The starting design is a nanobody that sits against the strands of a CheW-like domain-containing protein from Cyanophyceae.

Target sequence: MATGSLRATEYFHVELPRGVNVAIPLDQTAEVLSLQARDICLIPGVSPALLGISNQRGRLLWMLDLLQLLGLNHPSGQTTNERLTALVVREATPQQPRQFACIVSRLRGIMSVLPDQLQPVPKRLQREVRQYLAGFVQMERLPILLLNIEAIFQAVARSPLSSSALSL

Starting nanobody: EVQLVESGGGQVETGGSLRLSCQASGSLANALLEAWFRQRPGKEREFVATIVTEDGSTTYGSSVKGRFTISRDNAKSTVYLQMNSLKPEDTAVYYCYAIAIGFSSWGQGTQVTVSS

Structure prediction before any mutation:
């Protein structure tokens, strides 16, 4: 019954490095990966937010730095050679959805968000970054940034090298 | 191939209690996060409860908070959902979900029916 149709959408609550909290739609997450930074093949000429390509069980997968994409990472904030945890994210499309993986510090849980709880993206964020956000929610004193996954895929697809790699 | 097997569903009267169990095989015995969802008749699947393996923290859907409790038995690699003060609107198929290094998986579901 859709009357009062403010149905909650479920998200993974994810902590990125430096304690930045984001939410990613549950139905657009596929798996968690464990890899080492040396397993990422750097690709020159692409956006700094694209760390490179990793071979995951025979599948090539772009590794994305969400902090860099959101303008929250300092250039010297490189990942170490230790083990990395990444979350694989997919497009909402039902036909051959594209995927990327993003480096995360930990999974914090699952949260339900009603549309009424979603606050507009903070104006203090730069315009380029705001396009990657669907909004935010405040959990006690913790702001959680809801990602606009489709906008992120569109930005990645605009790079000719990254678009070709995703199609291979 | 990791499987999640739910058990403990059945019929119960309003106000009653049930305990659901979800046991993982293989690598999901070491899941990073486990959860329960439910699908009520004619509705989309909705979140019920989750537990994070690392710190044991839990979160509940608003319609079940205070009545349901998720817990974990690390020795048995089993997650439980204790459901108290059941209402007819809790009638649903309940699904166990887990996410671990390498994949995520859903159980087959167990029916819970709460009679008036």
């Amino acid at each position: 019954m859709a009357t009062g149709s403010l149905r909650a959408t479920e998200y993974f609550h994810v902590e990125l490095p430096r304690g930045v909290n984001v939410a990613i739609p549950l139905d657009q997450t596929a798996e968690v990966l464990s890899l080492q930074a040396r397993d990422i093949c750097l690709i020159p000429g692409v956006s700094p937010a694209l760390l490179g390509i990793s071979n995951q069980r025979g599948r090539l997968l772009w590794m994305l730095d969400l902090l860099q994409l959101l303008g929250l990472n300092h250039p010297s904030g490189q990942t170490t050679n230790e083990r990395l945890t990444a979350l694989v994210v997919r497009e909402a499309t039902p036909q051959q959805p594209r995927q990327f993986a993003c480096i995360v510090s930990r999974l914090r849980g699952i949260m339900s968000v009603l549309p009424d709880q979603l606050q507009p993206v903070p104006k203090r964020l730069q315009r380029e970054v705001r396009q990657y956000l669907a909004g935010f929610v405040q959990m006690e004193r913790l702001p959680i940034l809801l990602l606009n996954i489709e906008a992120i895929f569109q930005a990645v697809a605009r790079s000719p090298l990254s678009s070709s790699a995703l199609s291979l | 191939e990791v499987q999640l097997v739910e058990s403990g569903g059945g019929q119960v009267e309003t106000g009653g209690s049930l305990r659901l169990s979800c046991q993982a095989s293989g690598s999901l015995a070491n899941a990073l996060l486990e959860a329960w969802f439910r699908q009520r008749p004619g509705k989309e699947r909705e979140f019920v409860a989750t537990i994070v393996t690392e710190d044991g923290s839990t979160t509940y859907g608003s319609s079940v908070k205070g009545r349901f409790t998720i817990s974990r038995d690390n020795a048995k690699s089993t997650v439980y959902l204790q459901m108290n003060s059941l209402k007819p609107e809790d009638t649903a198929v309940y699904y166990c979900y887990a996410i671990a290094i390498g994949f995520s998986s859903w159980g087959q579901g167990t029916q819970v029916t709460v009679s008036s």

Residues are numbered sequentially along each chain, not by an antibody scheme. The binder's CDR3 runs beside target residues Ala30 to Ser34, while its Leu33, Phe37, Phe47 and Thr50 gather around target Ile110. Binder Glu44 and Asp55 form salt bridges with target Arg7 and Arg106, respectively. Every structure and outcome here is computed, and none is measured. Each step is compared with the reference, the best design so far.

The first step changes isoleucine 99 to serine in CDR3, where the isoleucine packs against target Phe12, Glu31 and Val32. The substitution is predicted to render the binder far less potent. No reliable pose emerges, probably because a small polar side chain cannot cover this largely hydrophobic patch.

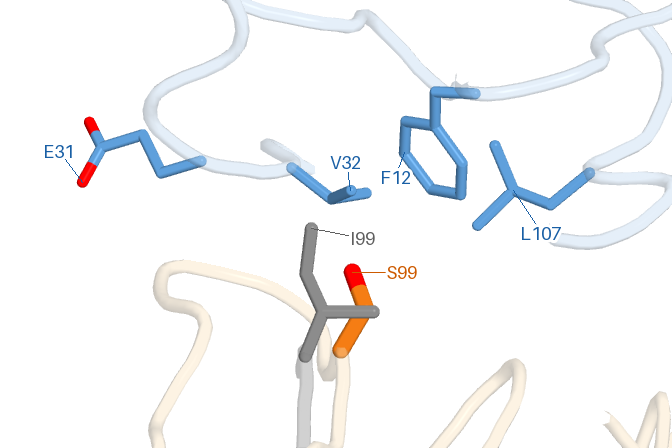
Isoleucine 99 to serine, with the old side chain gray, the new one orange, and target Phe12, Glu31, Val32 and Leu107 blue. Throughout, dashed lines are the polar contacts of just the one model drawn; the text follows the consensus of the predictions, so the two can differ.

Nearby, isoleucine 101 to glutamate replaces a side chain resting on target Val32 and Ser34. Checked in silico, it looks like a wash, and the reference stands. Glutamate gives up Val32 but hydrogen-bonds to the Ser34 backbone, plausibly an even trade.

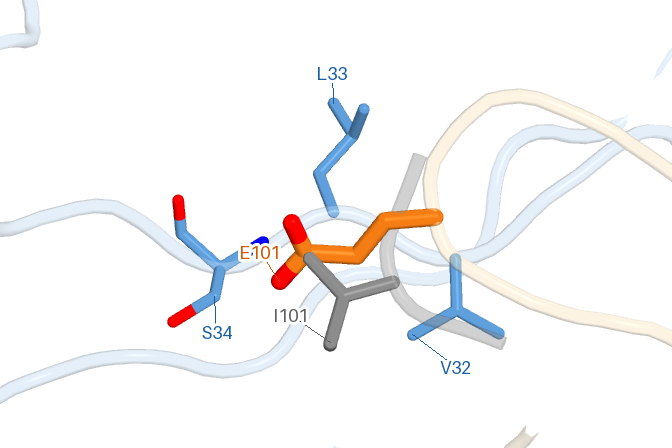
Isoleucine 101 to glutamate, beside target Val32, Leu33 and Ser34.

Tyrosine 97 to leucine removes a CDR3 ring that leans on target Phe12. The model expects binding to fall sharply and cannot place the binder with confidence. Leucine is hydrophobic too, so the ring's reach or flat shape may be what matters.

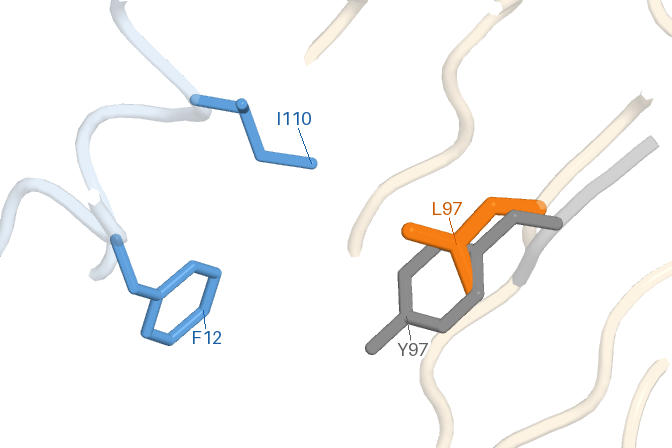
Tyrosine 97 to leucine, near target Phe12 and Ile110.

Phenylalanine 103 to glycine strips a CDR3 side chain that only grazes target Glu31. Predicted binding goes up substantially, making this the reference. Glycine itself hardly meets the target, but binder Ala100 gains a backbone hydrogen bond with target Val32, and binder Tyr97 reaches target Leu26. Shedding bulk and adding flexibility may let the loop settle against the strand.

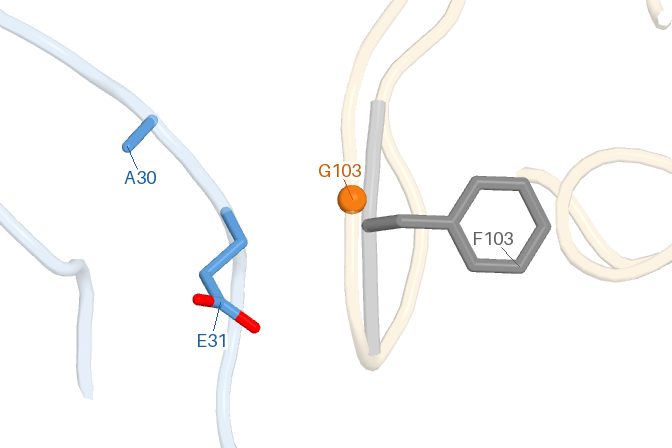
Phenylalanine 103 to glycine, beside target Ala30 and Glu31.

Next door, serine 104 to isoleucine replaces a residue hydrogen-bonded to the backbone of target Ala30. In the modelled complex, this is an affinity-reducing change. Isoleucine packs along target Thr29 to Glu31, but the hydrogen bonds vanish, along with some packing by binder Leu33, Tyr97 and Ile99. Hydrophobic contact seems a poor substitute for polar bonding here.

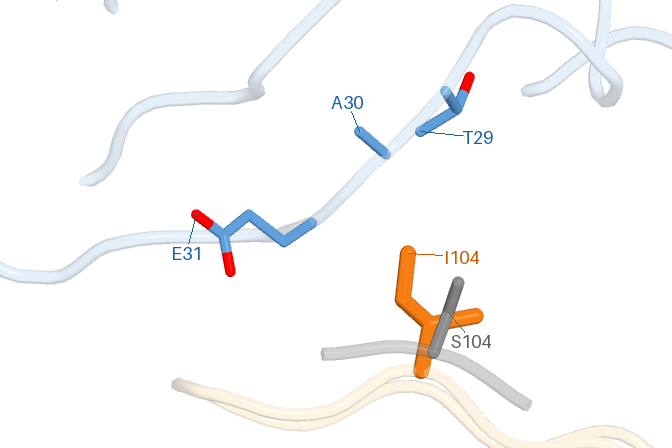
Serine 104 to isoleucine, beside target Thr29, Ala30 and Glu31.

One step combines tyrosine 97 to proline with alanine 100 to glycine. In the reference, the tyrosine lies on target Leu26 and Ile110, and the alanine bonds backbone to backbone with target Val32. The short version: likely much worse binding, with no dependable pose. The effects cannot be separated, though the earlier leucine result makes the missing ring a suspect.

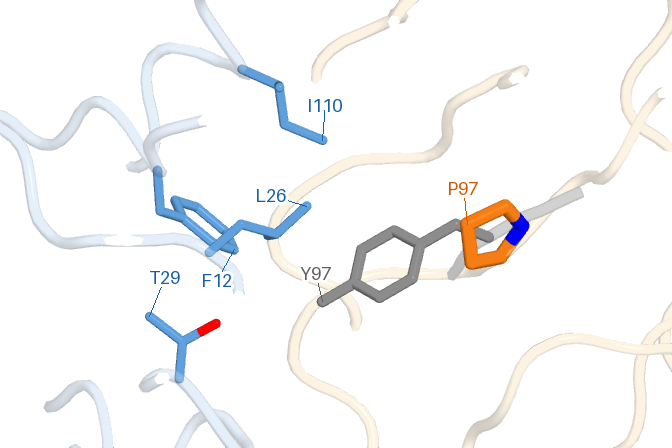
Tyrosine 97 to proline, with the variant laid onto the earlier pose near target Phe12, Leu26, Thr29 and Ile110.

In CDR1, alanine 35 to tyrosine enlarges a residue that just brushes target Ile110. This is expected to render the binder far less potent, and no convincing pose is found. There is probably no room for a ring among the binder residues surrounding Ile110.

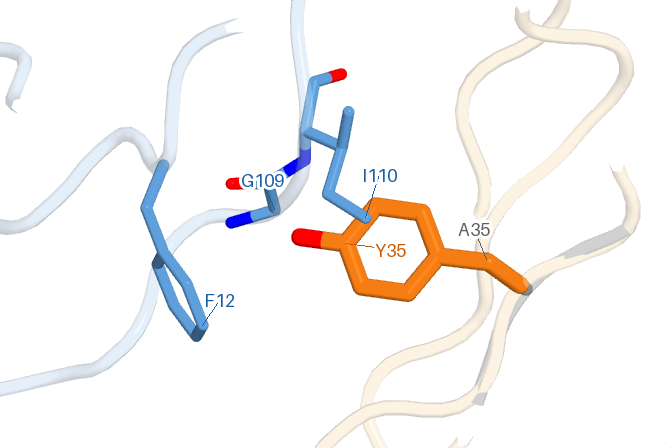
Alanine 35 to tyrosine, with the variant laid onto the earlier pose near target Phe12, Gly109 and Ile110.

Serine 104 to arginine revisits the residue bonded to the target's Ala30 backbone. In silico it looks like an upgrade, and it becomes the reference. Arginine hydrogen-bonds to the backbones of target Thr29 and Ala30. Those bonds apparently outweigh the like charge of nearby target Arg90, some lost packing, and the loss of binder Ala100's bond to target Val32.

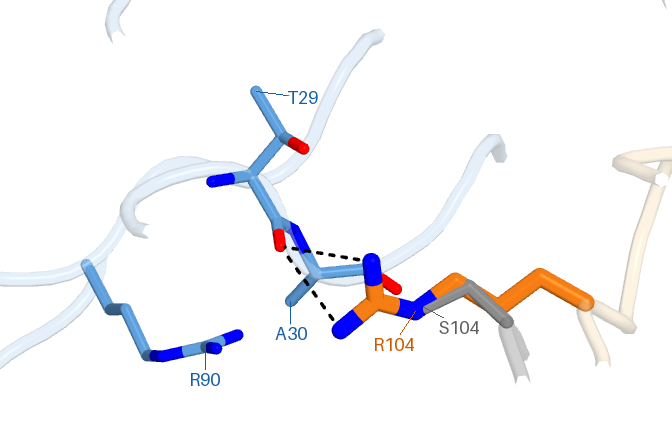
Serine 104 to arginine, near target Thr29, Ala30 and Arg90.

Arginine 104 to proline then replaces the residue making those bonds. The model expects binding to fall, so arginine stays. Proline only skims target Thr29 and Ala30 and has no hydrogen to donate. Together with the isoleucine result, this suggests that the position needs a side chain able to donate hydrogen bonds.

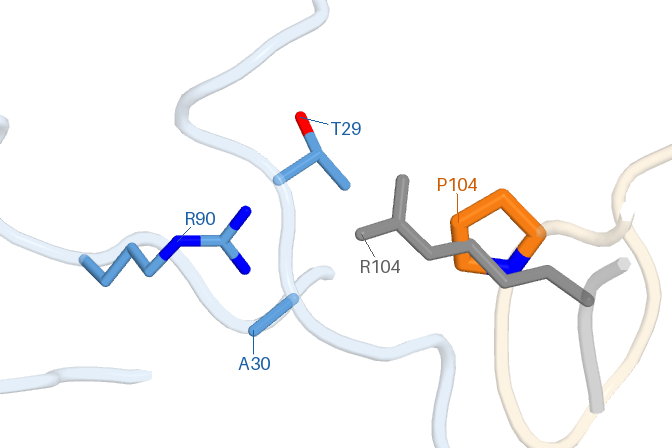
Arginine 104 to proline, near target Thr29, Ala30 and Arg90.

Alanine 100 to threonine adds a branch to a residue now in only faint contact with target Val32. Predicted binding goes down. Threonine gains nothing, while binder Arg104 loses its bond to target Ala30 and binder Glu44 its salt bridge to target Arg7. The branch may shift the loop, though local contacts do not explain the result.

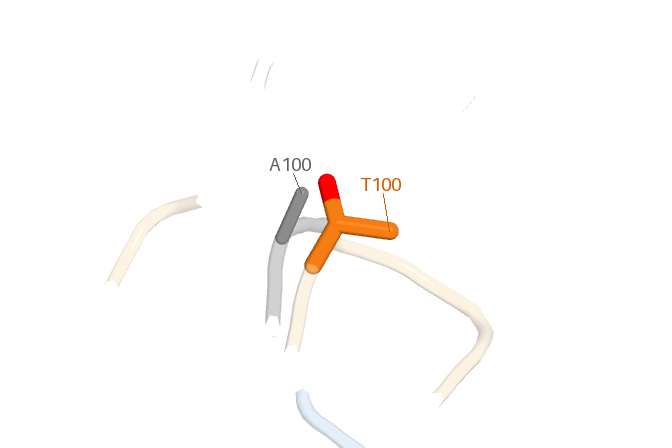
Alanine 100 to threonine, with no target residue close enough to be drawn.

In CDR2, glutamate 54 to proline alters a residue at the fringe of target Arg106. The variant is computed to be affinity-reducing. Proline makes no lasting contact, and binder Thr50 and Val52 lose their packing on target Gly109 and Arg108. Gains elsewhere, including a salt bridge from binder Arg45 to target Glu10, do not compensate. Proline may distort CDR2, or the negative charge may be missed.

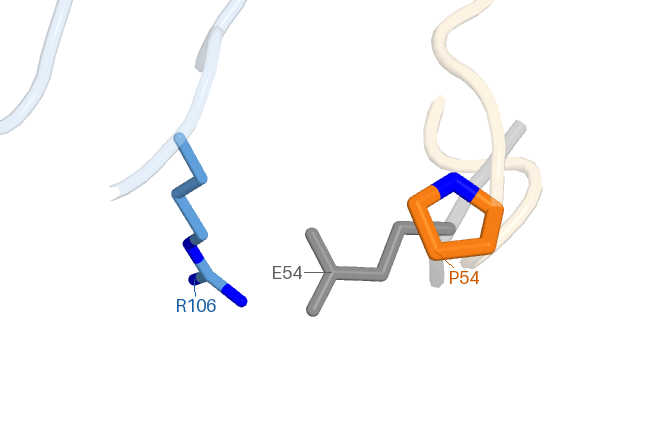
Glutamate 54 to proline, near target Arg106.

Leucine 32 to alanine trims a CDR1 side chain that, in the current reference, rests on target Leu107. The short version: likely better binding, and the substitution is kept. Alanine sits against target Val32, while binder Val52 moves from target Arg108 to Leu107. Binder Ile101 loses packing, but Tyr97 and Ile99 gain some. The smaller residue may allow a snugger overall fit.

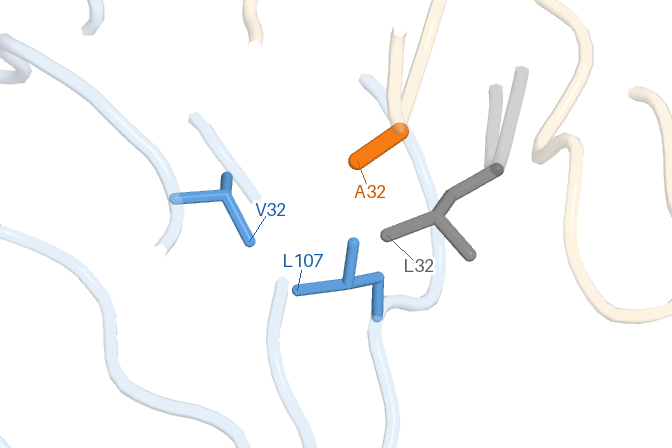
Leucine 32 to alanine, near target Val32 and Leu107.

Tyrosine 97 to tryptophan enlarges the ring lying on target Leu26 and Ile110. It is predicted to leave the binder about as potent as before, so tyrosine stays. Tryptophan covers the same residues. Set beside leucine and proline, this suggests that an aromatic ring matters and extra size adds little.

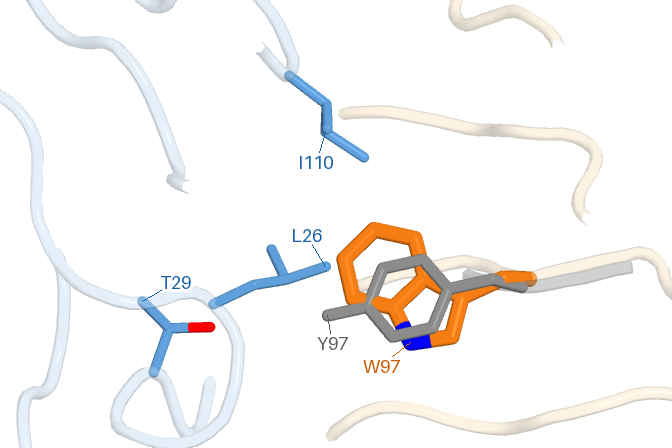
Tyrosine 97 to tryptophan, near target Leu26, Thr29 and Ile110.

Leucine 33 to methionine exchanges the CDR1 residue packed against target Phe12, Gly109 and Ile110. The in silico check shows little difference, and leucine remains. Methionine keeps Phe12 and Ile110 but not Gly109, so a similarly sized hydrophobic residue appears to serve about as well.

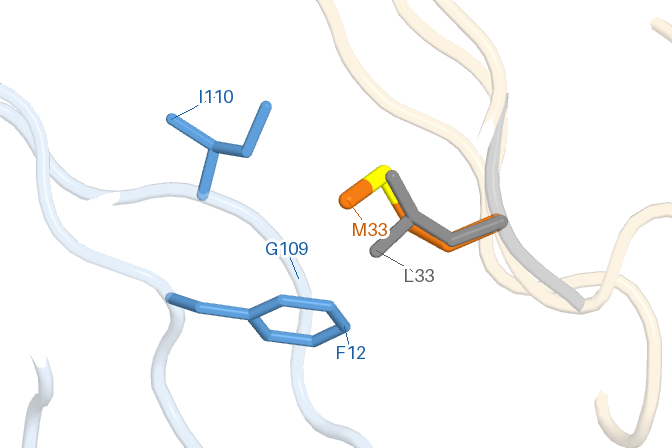
Leucine 33 to methionine, near target Phe12, Gly109 and Ile110.

Alanine 100 to glycine is now paired with isoleucine 101 to glutamate, at positions that both make backbone hydrogen bonds with target Val32 in this reference. The model expects binding to rise, and both are carried forward. The bonds persist, and glutamate adds packing on target Leu33 and a hydrogen bond to the target's Ser34 backbone. Glycine might help the loop accommodate it, but neither earns sole credit: glutamate alone was neutral in the starting design, and glycine was never tried alone.

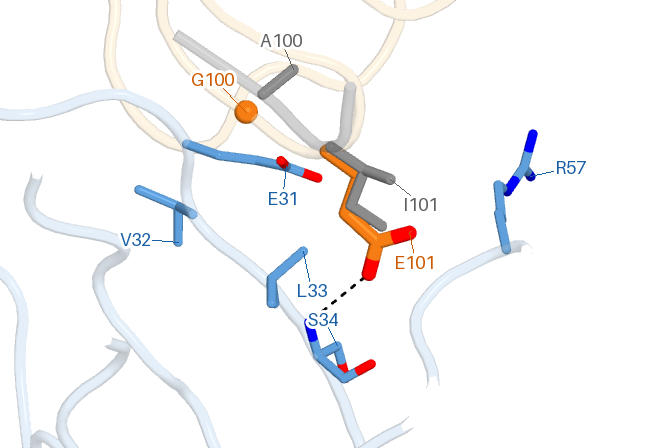
Isoleucine 101 to glutamate with alanine 100 to glycine, near target Glu31, Val32, Leu33, Ser34 and Arg57.

This last reference is the best design overall. It carries Ala32, Gly100, Glu101, Gly103 and Arg104, has a confidently modelled interface, and is predicted to bind far better than the start.

Final nanobody: EVQLVESGGGQVETGGSLRLSCQASGSLANAALEAWFRQRPGKEREFVATIVTEDGSTTYGSSVKGRFTISRDNAKSTVYLQMNSLKPEDTAVYYCYAIGEGGRSWGQGTQVTVSS

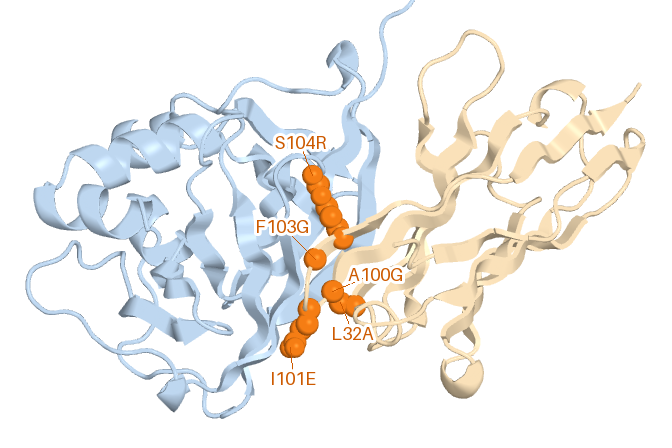
The final complex, with the target pale blue, the binder pale orange, and side chains that differ from the start as orange spheres.

Against this target, the predictions favor hydrophobic cover for its Phe12, Leu26, Val32 and Ile110. On the binder, that means an aromatic ring at 97, isoleucine at 99 and leucine or methionine at 33, supported by the untested framework residues Phe37 and Phe47. They also favor hydrogen bonds to the target's backbone between Leu26 and Ser34, made by arginine at binder position 104 and the Gly100 and Glu101 pair. Small residues suit binder positions 32, 35 and 103, and binder Asp55 retains its salt bridge to target Arg106. The changes they disfavor in the binder are losing the ring at 97, serine at 99, a bulky ring at 35, threonine at 100, proline at 54, and side chains at 104 that cannot donate a hydrogen bond.